# Side-chain edits in a minibinder for antibiotic biosynthesis monooxygenase

The target was a bacterial antibiotic biosynthesis monooxygenase.

Target sequence: MEREVIAIWKVRASETERVLGLLPALAAQTRGEEGNIFYSVYRSETDPNEFILHECYADEHAADAHRKSDHYQNIVVAEIIPHLESRTVTVVKKLL

Starting binder sequence: NEEDEEPTEEEVEELEAEVEALVEEVKAVVERIPSPDTRRLFRNQVNAVSALFLRRAREGTLRKRRKALRNLRDALEESQALALRIIQ

All structures and binding outcomes here were computed, and none was checked by experiment.

## Design 1: T38R

The predicted consequence of T38R was much weaker binding. On the binder's second helix, T38 had rested against target E17 and hydrogen-bonded to it. Arginine might seem a natural partner for glutamate, yet the variant had no reliable bound pose, suggesting that a compact polar group mattered more than opposite charge. T38 stayed.

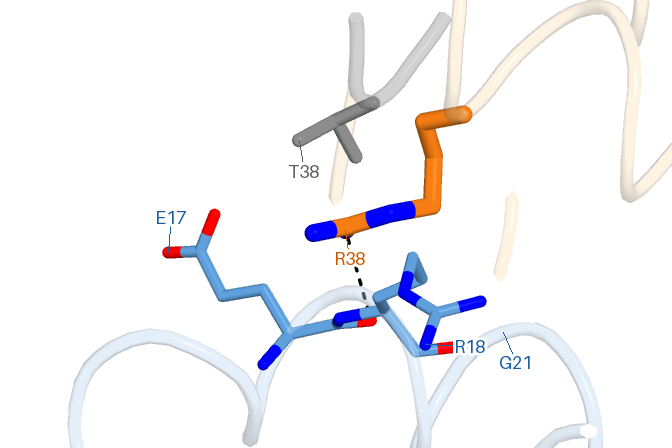
T38R beside target E17, R18 and G21, with the old side chain gray, the new one orange and target residues blue. In every panel, a dashed line is a polar contact in that particular model; some don't hold up in repeat predictions, and the text doesn't count them.

## Design 2: E78A

Binding-wise, the E78A variant was predicted to be greatly improved. On the binder's third helix, E78 had touched target P24 and formed a salt bridge with target R31. Alanine kept only the proline contact. Holding a charged group against that nonpolar ring may have cost more than the salt bridge repaid. E78A was carried forward.

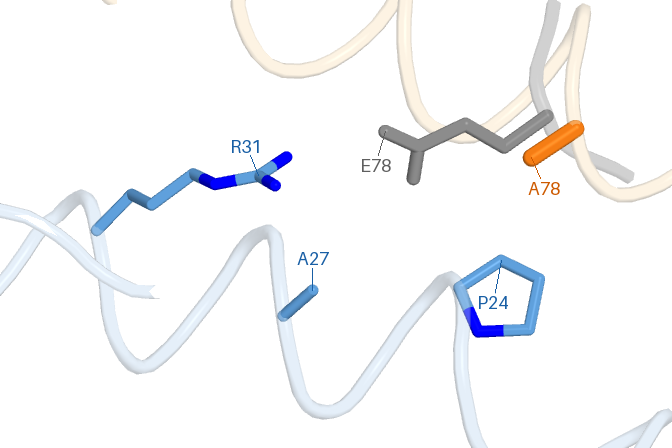
E78A with target P24, A27 and R31.

## Design 3: N71Q

Applied to the best design so far, N71Q was predicted to be highly detrimental to binding. Both amides at this third-helix position only grazed target A28, R31 and G32, so the contacts did not explain the loss. The edit was dropped.

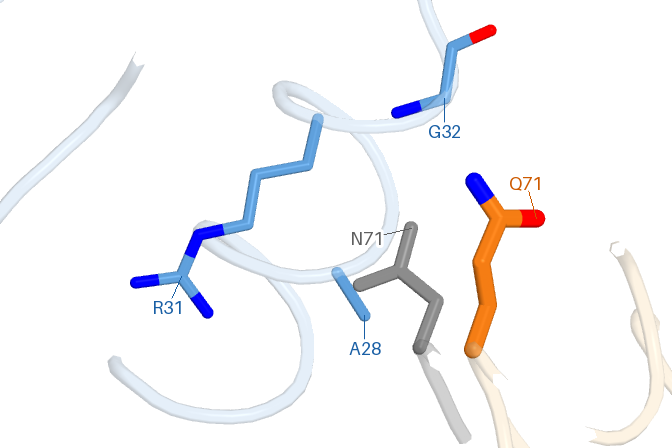
N71Q near target A28, R31 and G32.

## Design 4: L41V

L41V greatly strengthened predicted binding. On the second helix, valine met target R18, G21 and L22, just as leucine had. Nearby, binder F42 gained contact with target L20, and binder Q45 with target A25. The shorter side chain probably let the helix settle more snugly against the target. L41V joined E78A in the best design so far.

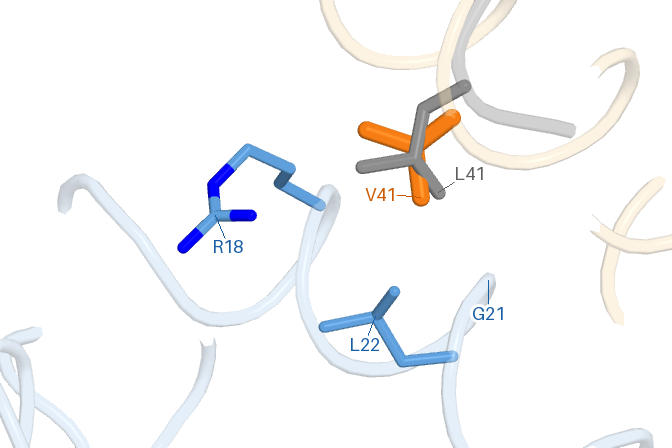
L41V facing target R18, G21 and L22.

## Design 5: A78I+I86K

In modelled binding, the A78I+I86K variant was severely impaired. Binder A78 had lain against target P24, and binder I86 against target E17, but the variant could not be placed with confidence. Isoleucine may have crowded the proline, or lysine may have packed poorly despite its complementary charge. Neither edit could be blamed alone, and neither was kept.

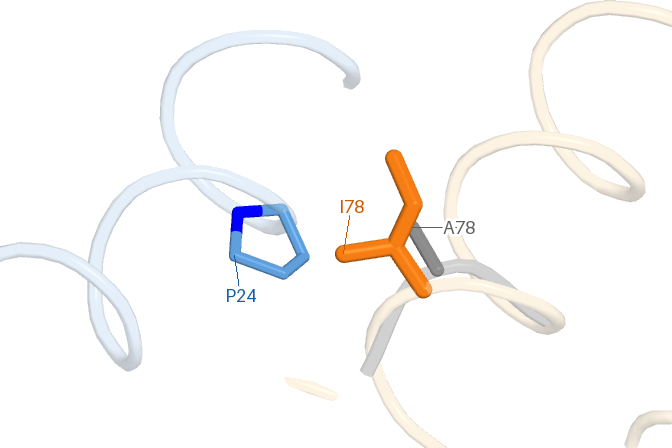
The A78I edit next to target P24.

## Design 6: Q45N+I86V

Together, Q45N+I86V were predicted to be detrimental to binding. Binder Q45 had touched target L22 and A25. Asparagine kept those contacts, added target G21, and hydrogen-bonded to the backbone of G21 and A25. Valine at binder position 86 still met target E17. The new hydrogen bonds apparently did not make up for shortening two side chains, though the cost could have come from either. Both edits were set aside.

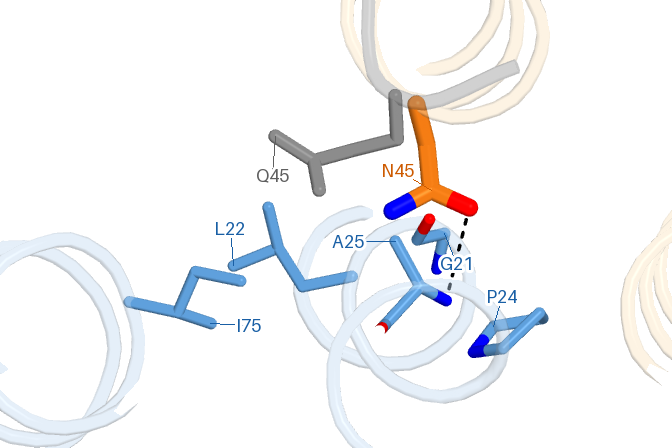
The Q45N edit among target G21, L22, P24, A25 and I75.

## Design 7: V41R

The computed effect of V41R was a steep loss of binding. Binder V41 had fitted against target R18, G21 and L22, whereas arginine gave no dependable pose. It was probably too long for a site where valine had outperformed leucine, and target R18 may also have repelled it. V41 remained.

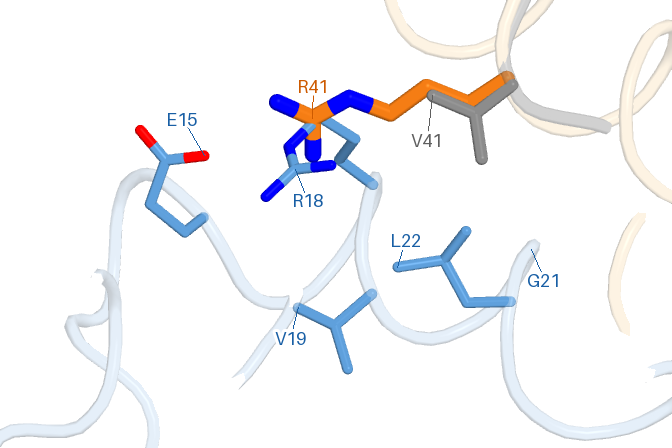
V41R laid onto the earlier design's pose, with target E15, R18, V19, G21 and L22.

## Design 8: S35N

For predicted binding, the S35N variant was essentially unchanged. This binder loop position only brushed target E17 with either serine or asparagine, consistent with a tolerant spot at the rim of the interface. The best design so far stayed as it was.

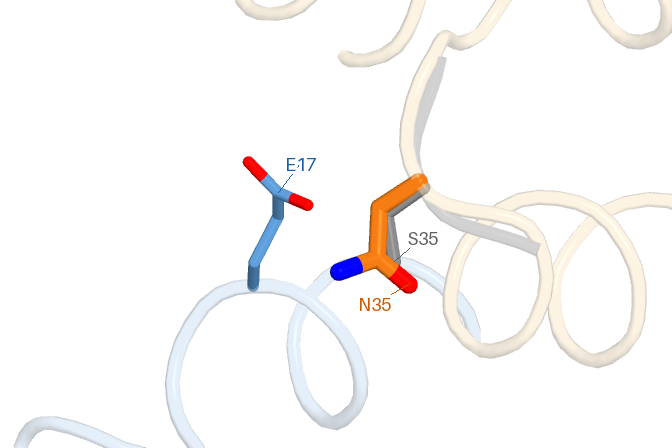
S35N near target E17.

## Design 9: F42Y+Q45G

In this binder, F42Y+Q45G was expected to harm binding. Binder F42 had covered target L20 and G21. Tyrosine kept G21 and hydrogen-bonded to the backbone of target E17, but lost L20. Glycine at binder position 45 gave up target L22 and scarcely reached A25.

Farther along, binder F53 lost target A28 and Q29, while binder L52 picked up A28. Binder N71 gained a hydrogen bond to the A28 backbone and contact with target R31. The interface seemed to have shifted, perhaps because glycine loosened the helix or the tyrosine hydroxyl needed room. Neither edit was retained.

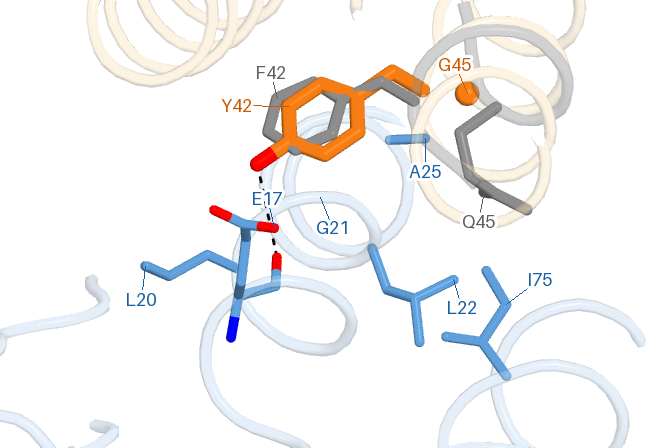
F42Y+Q45G with target E17, L20, G21, L22, A25 and I75.

## Design 10: V49L

The predicted consequence of V49L was weaker binding. On the second helix, V49 had sat against target A25, and leucine reached both A25 and A28. Extra contact did not mean a better fit: leucine's longer reach may have held the helices apart over these small alanines. Valine was kept.

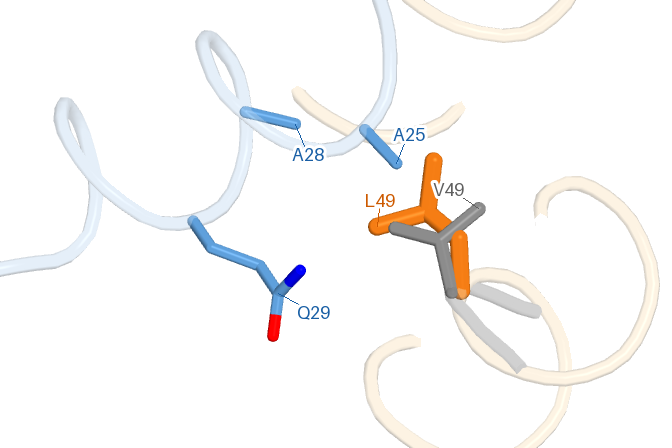
V49L opposite target A25, A28 and Q29.

## Design 11: F53T

Binding-wise, the F53T variant was modelled as impaired. The ring of binder F53 had lain across target A28 and Q29. Threonine made no lasting contact, and neighbouring binder L52 also lost target Q29. The large ring apparently helped seat this part of the second helix, and F53 stayed.

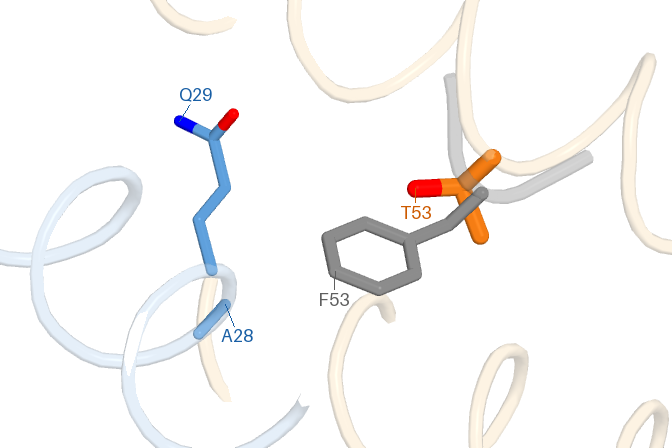
F53T with target A28 and Q29.

## Design 12: V49I

Applied to this binder, V49I was predicted to be about neutral for binding. Like valine, isoleucine contacted only target A25. Both branch close to the backbone, which may explain why isoleucine was tolerated when its isomer leucine was not. The edit was not carried forward.

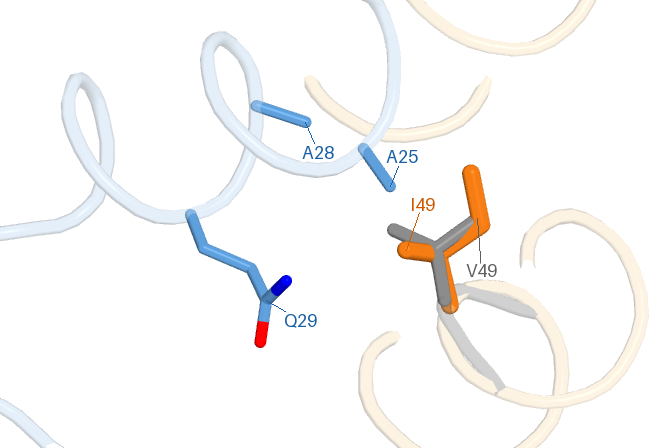
V49I beside target A25, A28 and Q29.

## Design 13: V49R

V49R sharply weakened predicted binding. Where binder V49 had rested on target A25, arginine left no trustworthy bound arrangement. A long, charged side chain likely suited this close, nonpolar contact even less than leucine had. The edit was discarded.

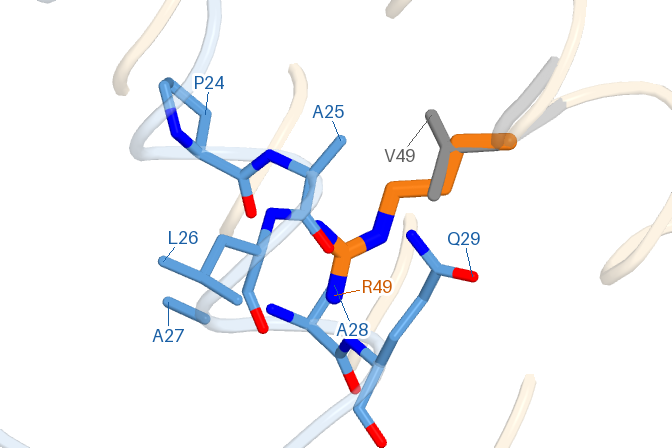
V49R overlaid on the earlier design's pose, with target P24, A25, L26, A27, A28 and Q29.

## Design 14: A75I

In computed binding, the A75I variant was badly impaired. On the third helix, A75 had touched target P24, and isoleucine extended to A25 and A28 as well. Meanwhile, binder Q45, L52 and F53 lost their contacts with target A25, Q29 and A28, respectively. The added bulk seemed to wedge the second helix away from the target. A75 was retained.

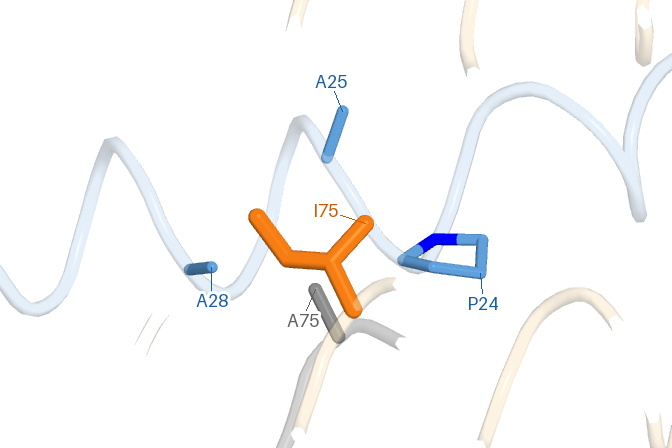
A75I against target P24, A25 and A28.

## Design 15: Q45R

Q45R was predicted to be very harmful to binding. Binder Q45 had nestled against target L22 and A25, but the arginine variant could not be positioned reliably. The middle of the interface probably offered too little room or water for a large charged group. Glutamine stayed.

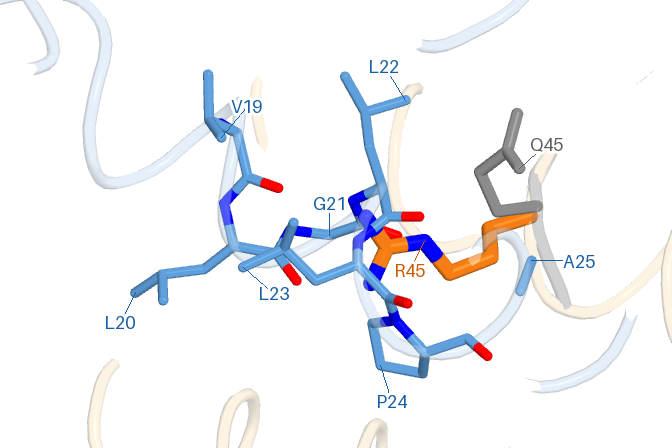
Q45R laid onto the earlier design's pose, with the target stretch from V19 to A25.

## Design 16: I86H

The modelled result of I86H was far weaker binding. Near the end of the third helix, I86 had leaned on target E17, and with histidine the pose became uncertain. Glutamate has a nonpolar stem as well as a charged tip, and an aliphatic side chain may have matched that stem better than a polar ring. I86 was kept.

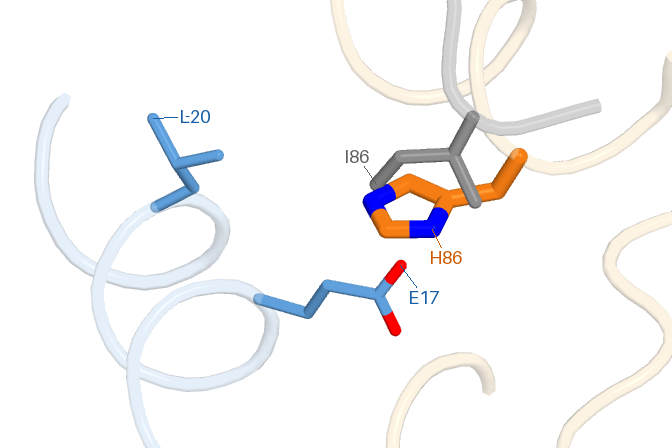
I86H near target E17 and L20.

## Design 17: F53P

As for binding, the F53P variant was predicted to be severely impaired. Like threonine, proline lost the ring's contacts with target A28 and Q29, and binder L52 again parted from Q29. Proline also lacks the backbone hydrogen-bond donor that a helix relies on, which may account for the larger loss. The edit was rejected.

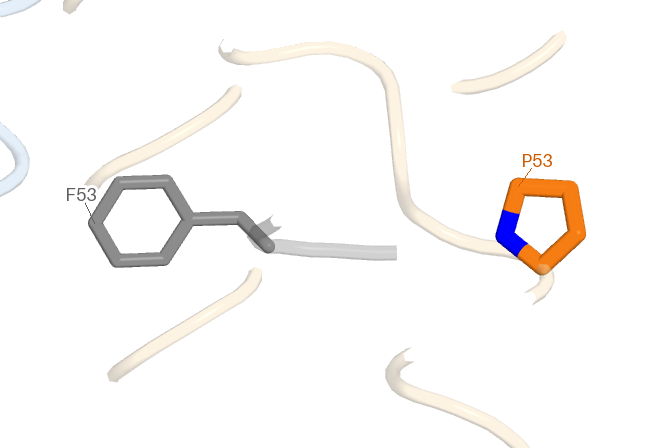
F53P with the old binder laid onto the new pose and no target residue close enough to be drawn.

## Design 18: S35N+N71L

Applied to the best design so far, S35N+N71L was predicted to benefit binding. Binder N35 still only skimmed target E17. At binder position 71, leucine replaced asparagine's glancing contacts with packing against target R31, plausibly along the arginine's hydrocarbon stem. Because S35N alone had been neutral, N71L was the likely source of the gain, and the poor showing of glutamine suggested that nonpolar character mattered more than added size. Both edits were carried forward.

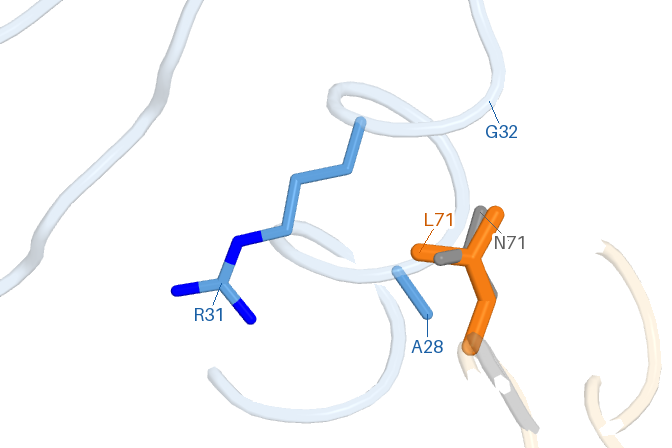
The N71L edit with target A28, R31 and G32.

## The final design

The best design overall carried S35N+L41V+N71L+E78A. Its interface was modelled with confidence, and its predicted binding was far better than that of the starting binder.

Final sequence: NEEDEEPTEEEVEELEAEVEALVEEVKAVVERIPNPDTRRVFRNQVNAVSALFLRRAREGTLRKRRKALRLLRDALEASQALALRIIQ

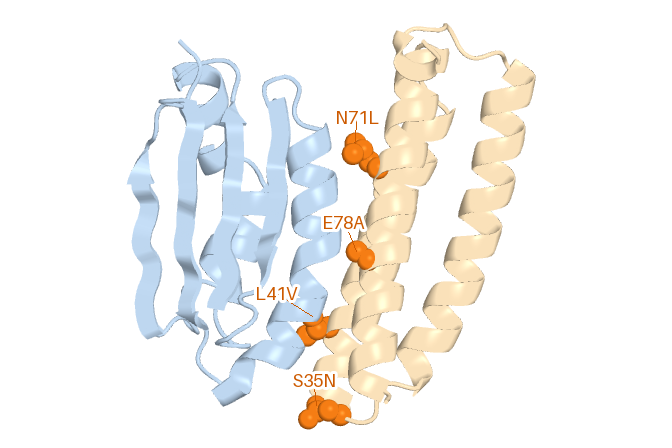
The whole final complex, with the target pale blue, the binder pale orange and the side chains that differ from the start as orange spheres.

## What this target wanted from a binder

The predictions favored two binder helices fitted closely over the target surface from E17 to R31. On the second helix, they favored a hydrogen-bonding threonine at 38 for target E17, a compact valine at 41 over target R18, G21 and L22, and valine or isoleucine at 49 against target A25. A large ring at 53 covered target A28 and Q29, supported by binder L52. Binder F42 and Q45 filled the middle, although F42 was never edited alone.

On the third helix, the predictions favored alanines at 75 and 78 against target P24, which binder S79 and L82 also touched. Larger aliphatic side chains suited the two ends, with leucine at 71 on target R31 and isoleucine at 86 on target E17.

The predictions disfavored arginine at binder positions 38, 41, 45 and 49, leucine at 49, bulk at 75, glutamine at 71, histidine at 86, and threonine or proline at 53. Overall, they appeared to reward a close, mostly nonpolar fit more than added hydrogen bonds or paired charges.